A binder for this site on the bacterial molybdopterin synthase sulfur carrier subunit has a mixed surface to deal with. Prolines and aromatic and aliphatic side chains lie alongside both basic and acidic residues, much of it on loops, so the binder must cover nonpolar surface while accommodating the charges nearby. Nothing here has been assayed: the structures and all effects on binding are a model's predictions.

The target sequence is: MGVKVIIPTPLRQYADKNASVVVEGKTVDEVMQNLTALHGELKRHLYGEDGKLRRFVNIYRNEEDIRYLEKENTPVKDNDVLNIVPSIAGGNIHFGNEAVLPGIPGRK

The starting minibinder is: SSLKYKKRRKKIRKLAKKYAKKHGVVLSDEQIDVIVDTFMDDDEDELEEDIDLFMEWYGQDPDLQLFLKNAVQ

Each step mutates the working design, meaning the best binder so far, and is judged against it.

The first step combines Phe54His in the binder's third helix with Leu64Glu in its fourth. The sequence containing both is predicted to bind far more loosely. Originally Phe54 rests against the target's Phe56 and Ile88, and Leu64 against its Pro86. The mutant yields no reliable pose, so there are no new contacts to read. Putting polar groups on two nonpolar patches is a plausible cause, though the blame can't be divided. Both mutations are dropped.

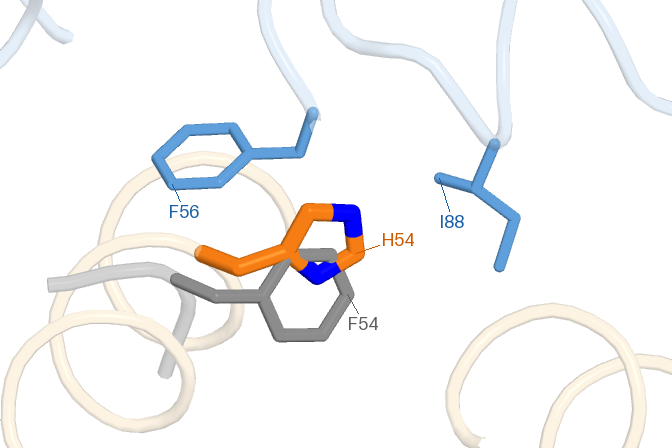
Phe54His near the target's Phe56 and Ile88, with the old side chain in gray, the new one in orange and target residues in blue. Dashes in these pictures mark polar contacts in a single prediction; the discussion ignores those that don't recur across predictions.

Next comes Asp50Ile, in helix 3. Against the working design, it is predicted to make a much poorer binder. The aspartate lies against the target's Arg54 and Phe56 and forms a salt bridge with the arginine. Isoleucine keeps only the Phe56 contact. The likely lesson is that extra hydrophobicity can't make up for a carboxylate beside that positive charge, and Asp50 stays.

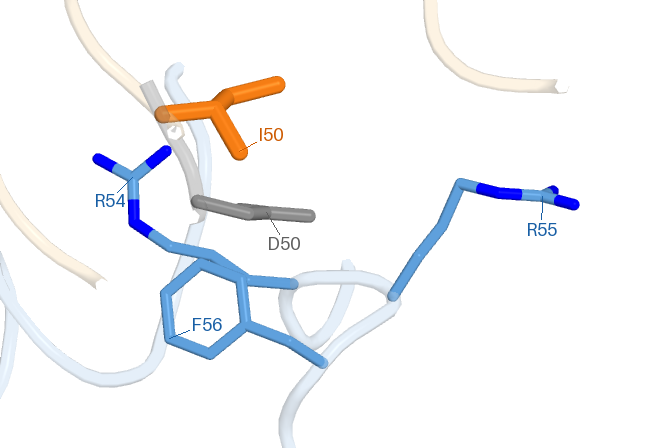
Asp50Ile beside the target's Arg54, Arg55 and Phe56.

For the Phe67Arg variant, altered in helix 4, predicted affinity rises. Phenylalanine sits on the target's Ile88 and Ile93, whereas arginine hydrogen-bonds to the backbone of its Pro86. A long, flexible donor is well suited to reaching a backbone carbonyl, and that may outweigh the lost packing and a few contacts that lapse elsewhere. Arg67 joins the working design.

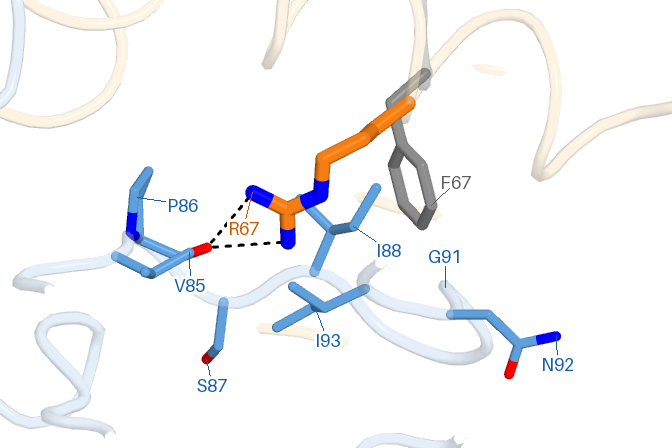
Phe67Arg with the target's Pro86, Ser87, Ile88 and Ile93.

In the modelled complex, the helix 2 variant Phe39Leu binds about as favorably as the working design. Contact shifts from the target's Phe56 to its Arg55, while the binder's Asp43 loses its salt bridge to that arginine. An aromatic ring seems dispensable here when another hydrophobe replaces it. With nothing gained, Phe39 is retained.

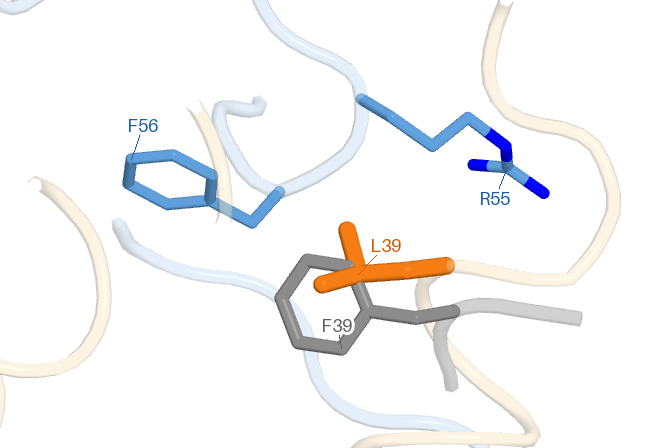
Phe39Leu next to the target's Arg55 and Phe56.

If the binder is given Glu49Lys, in helix 3, it is expected to bind much as before. Its glutamate forms a salt bridge with the target's Arg54 but is also near the target's own Glu49. Lysine only grazes Arg54. An attraction and a repulsion disappear together and may roughly cancel, a reminder to look at all of a charge's neighbors. The working design is unchanged.

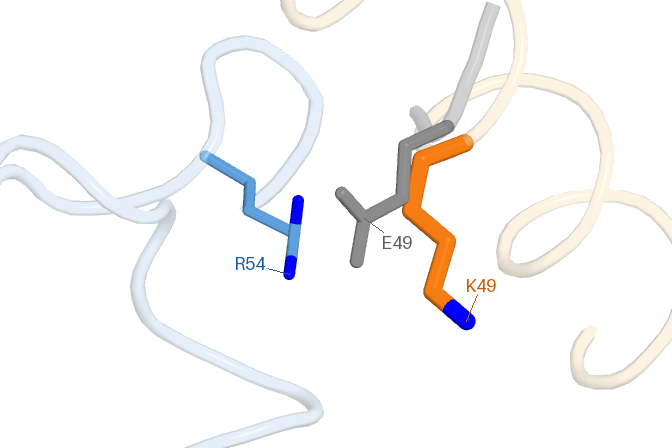
Glu49Lys alongside the target's Arg54.

The sequence containing Trp57Phe, also in helix 3, is predicted to bind far less tightly. Tryptophan nestles among the target's Pro8, Pro10, Leu11, Phe56 and Pro86, and phenylalanine touches the very same residues, so these contacts don't explain the loss. Perhaps the smaller ring fills the space less completely. The binder's Val34 and Asp43 also lose their hold on target Ala89 and Arg55, respectively. Trp57 stays.

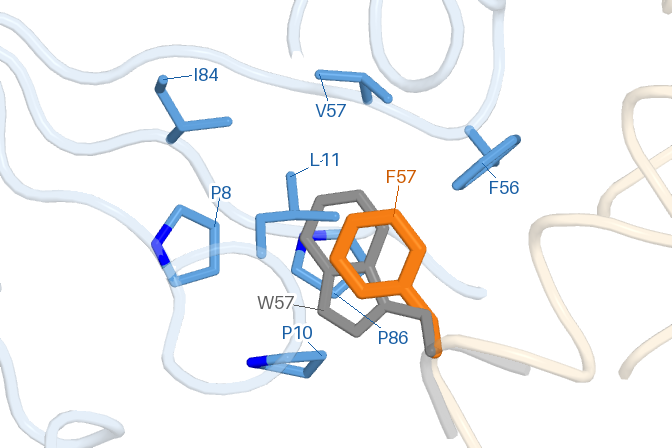
Trp57Phe among the target's Pro8, Pro10, Leu11, Phe56 and Pro86.

The following step pairs Glu56Met in helix 3 with Arg67Glu in helix 4, which is predicted to leave a poorer binder than the working design. Position 56 has little contact either way: glutamate brushes the target's Tyr14 and His45, methionine only His45. Glu67 leans on target Ile88, but a carboxylate cannot donate the hydrogen bond that arginine gave the Pro86 backbone. That is the more obvious suspect, although neither mutation is tested alone. Neither is kept.

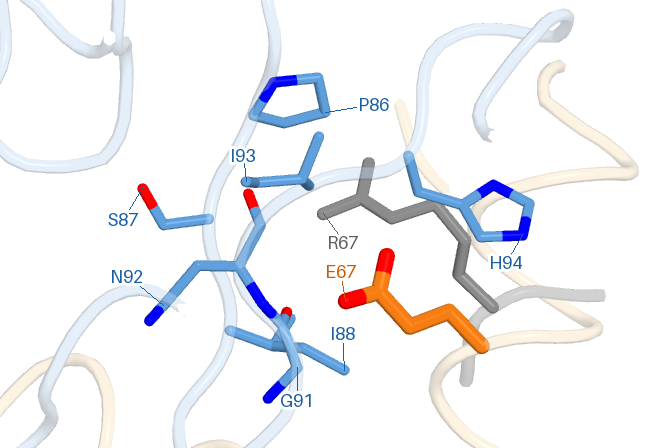
Arg67Glu near the target's Pro86, Ile88 and Ile93.

For the variant carrying Asp43Gln, in the loop after helix 2, together with Trp57Val, predicted affinity falls sharply. Gln43 gives up the salt bridge to the target's Arg55, while also removing a like charge near the target's Asp50. Val57 reaches only target Pro10 and Leu11, letting go of Pro8, Phe56 and Pro86. The binder's Tyr58 picks up Pro10 and Phe56, evidently without rescuing the design. The result fits a need for a large ring at 57, though Gln43 may contribute. Both are discarded.

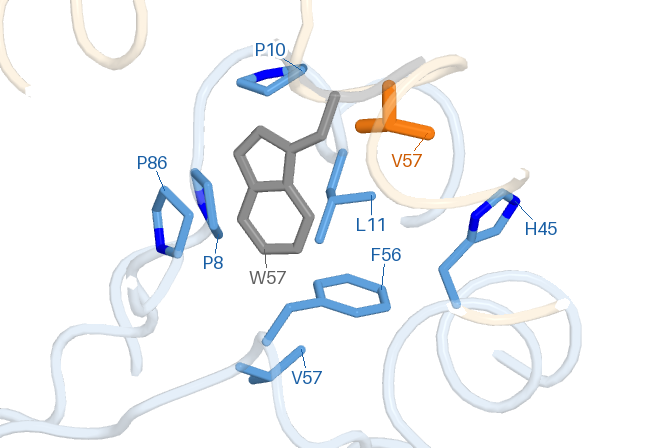
Trp57Val with the target's Pro8, Pro10, Leu11, Phe56 and Pro86.

When modelled with the target, the double mutant Glu49His and Arg67His binds much less favorably than the working design. His49 loses the salt bridge to the target's Arg54 and hardly reaches it. His67 settles against target Ile93 and Leu101 and no longer bonds to the Pro86 backbone. Since lysine is tolerated at 49, suspicion falls on the shorter side chain at 67, but histidine at 49 could carry a cost of its own. Glu49 and Arg67 remain.

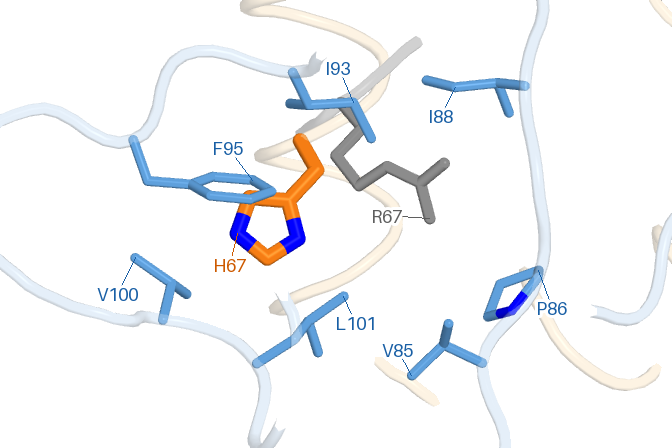
Arg67His with the target's Pro86, Ile88, Ile93 and Leu101.

Give the binder Thr38His, in helix 2, and it is expected to bind far worse. Threonine touches the target's Ile88 and hydrogen-bonds to the backbone of Ala89. Histidine keeps both interactions, adds a bond to the Ser87 backbone and presses on Ala89, so local contacts alone would mislead you. The ring may be too bulky for this spot, as the binder's Val34 loses its contact with Ala89. Thr38 is kept.

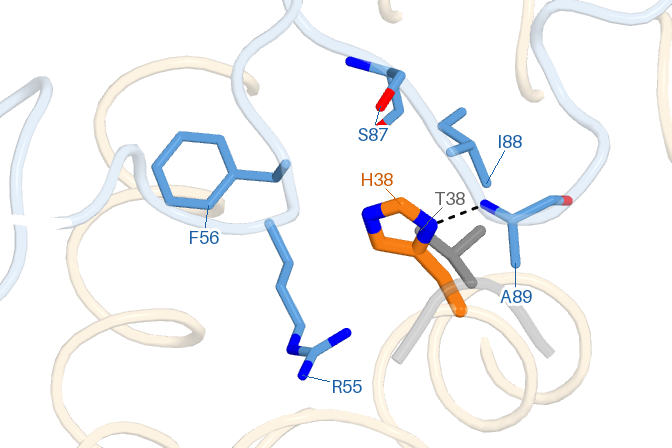
Thr38His beside the target's Ser87, Ile88 and Ala89.

The sequence containing Met40Ile in helix 2 and Glu46Arg in the following loop is predicted to bind more tightly. Neither residue at 40 makes steady contact with the target. Glu46 bridges to the target's Arg54 but sits close to its Asp50. Arginine turns that repulsion into a salt bridge and also hydrogen-bonds to the backbone of target Lys52 and Leu53. Meanwhile, the binder's own Asp50 gains a bond to the backbone of target Arg55. The contacts point toward Arg46, but an indirect effect of Ile40 can't be excluded. Both are carried forward.

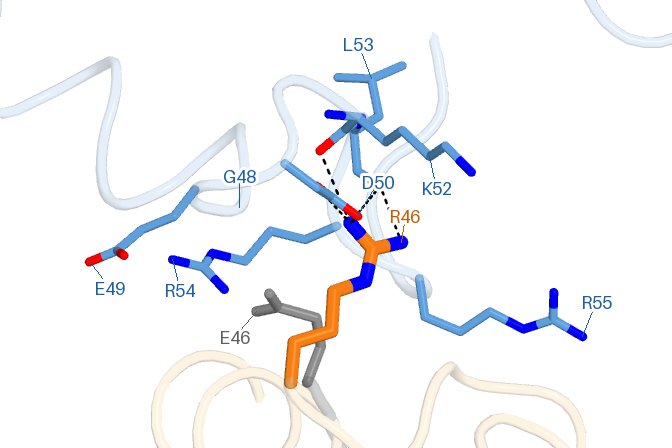
Glu46Arg with the target's Asp50, Lys52, Leu53 and Arg54.

Relative to this updated working design, Leu64Met in helix 4 is predicted to give a much weaker binder. Both side chains rest on the target's Pro86, so there is no clear local explanation. Branched leucine may seat the helix better than flexible methionine does. Hydrogen bonds do vanish elsewhere, including those from binder Arg46 to target Lys52 and from binder Gln60 to target Gln13. Leu64 stays.

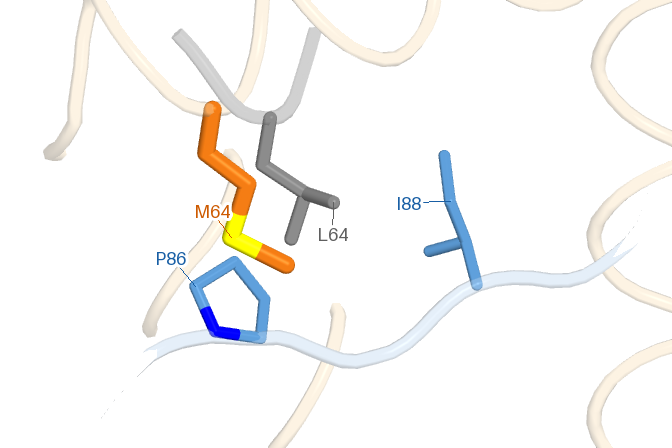
Leu64Met near the target's Pro86 and Ile88.

For Thr38Trp, back in helix 2, computed affinity drops steeply. The residue's main chain still bonds to the target's Arg55, but threonine's contacts with Ile88 and the Ala89 backbone give way to packing on Ser87 and Ile93. The whole binder shifts, and Arg46 again loses its bond to target Lys52. Taken with the histidine result, this suggests that position 38 has little room for a ring. The mutation is dropped.

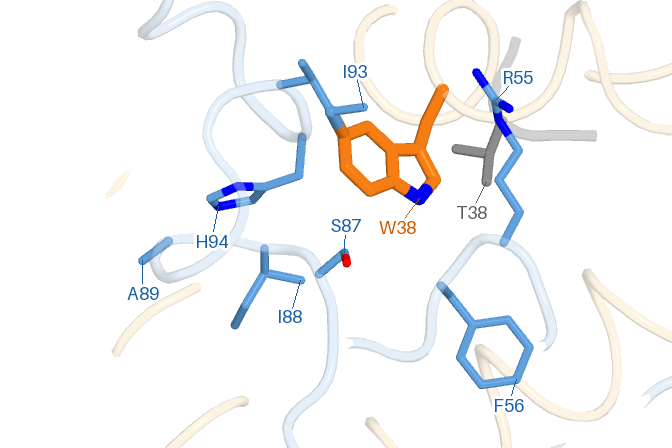
Thr38Trp with the target's Arg55, Ser87, Ile88, Ala89 and Ile93.

In the predicted complex, the helix 3 variant Leu53Phe binds more favorably than the working design. Leucine contacts the target's His45, Arg54 and Phe56, and phenylalanine keeps these while extending to Arg44. A flat ring suits aromatic neighbors and arginine side chains, so broader coverage probably explains the gain, even though the binder's Glu49 loses a salt bridge to Arg44. Phe53 enters the working design.

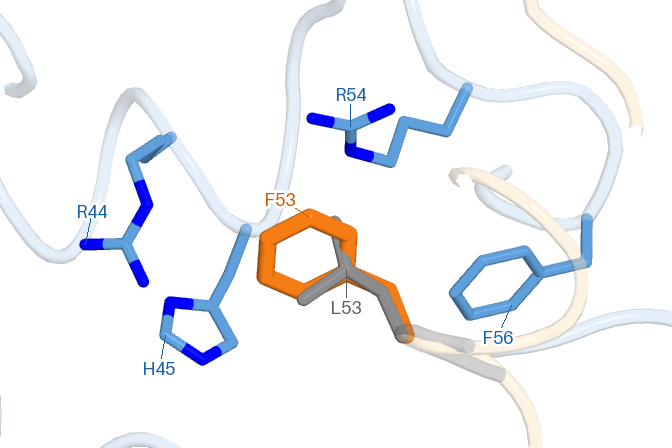
Leu53Phe among the target's Arg44, His45, Arg54 and Phe56.

With Asp42Tyr, in the loop after helix 2, the binder is predicted to bind worse. Aspartate simply lies against the target's Arg55, while tyrosine packs on both Arg55 and Phe56 and hydrogen-bonds to their backbone. Those added contacts don't account for a decline. Possible costs are the removal of a negative charge near the arginine and the lost packing of binder Phe39 on Arg55 and of Arg46 on target Lys52. Asp42 remains.

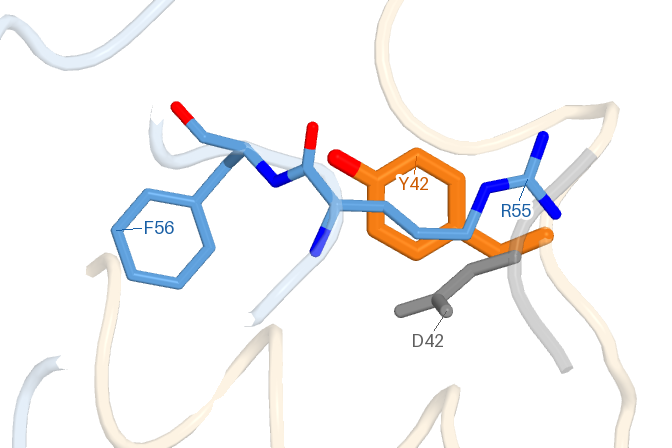
Asp42Tyr beside the target's Arg55 and Phe56.

The sequence containing Phe54Asp, in helix 3, is predicted to bind far more weakly. Phenylalanine spans the target's Phe56 and Ile88. Aspartate still touches Phe56 but exchanges Ile88 for hydrogen bonds to the side chain and backbone of Ser87, and the binder adopts a different pose. Those bonds presumably can't pay for bringing a charge onto a nonpolar patch. The mutation is not kept.

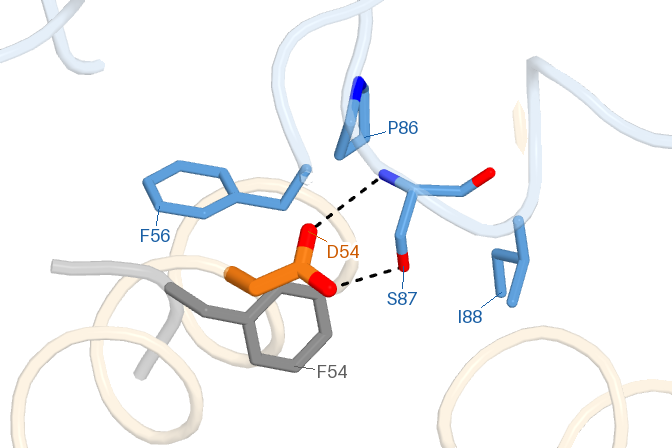
Phe54Asp with the target's Phe56, Pro86, Ser87 and Ile88.

Against the working design, Phe54Lys is predicted to leave a far poorer binder. The phenylalanine's packing on target Phe56 and Ile88 is lost, lysine finds no lasting partner, and the pose again changes. Since either charge fares badly, as does the earlier pair containing histidine, the common cause is probably the loss of a hydrophobic ring. Phe54 stays.

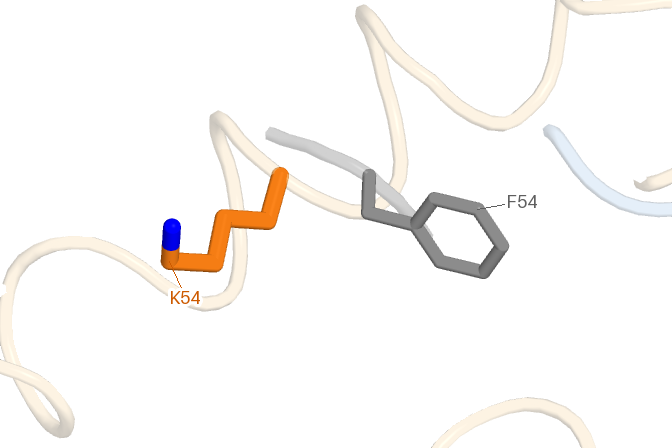
Phe54Lys, with the old binder laid onto the new pose and no target residue close enough to be drawn.

The best design overall carries Met40Ile, Glu46Arg, Leu53Phe and Phe67Arg. It is predicted to bind far better than the starting minibinder, with a confidently modelled interface.

Its sequence is: SSLKYKKRRKKIRKLAKKYAKKHGVVLSDEQIDVIVDTFIDDDEDRLEEDIDFFMEWYGQDPDLQLRLKNAVQ

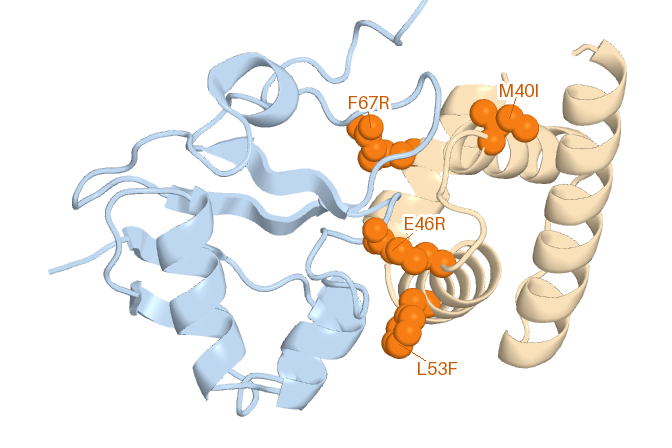
The final complex, with the target in pale blue, the binder in pale orange and side chains that differ from the start as orange spheres.

For this target, the predictions favor a closely fitted hydrophobic center. On the binder, that means tryptophan at 57 among the target's prolines, Leu11 and Phe56, phenylalanine at 54 across its Phe56 and Ile88, and leucine at 64 on its Pro86. Phenylalanine is preferred to leucine at 53, facing the target's Arg44 and His45, while position 38 favors a small threonine beside the target's Ile88 and Ala89.

Around that center, they favor charges matched to their neighbors: binder Asp50 against target Arg54, binder Asp42 near target Arg55, and binder Arg46, tested only with Ile40, against target Asp50 and the nearby backbone. Arginine is also preferred at 67, although in the final model it rests on target Ile93 without the Pro86 hydrogen bond, so the reason remains uncertain. Binder positions 39 and 49 tolerate the single substitutions tried. The changes to avoid, by these predictions, are shrinking Trp57, charging position 54, putting a ring at 38, removing the acid at 50 or 42, and assuming that methionine can stand in for Leu64.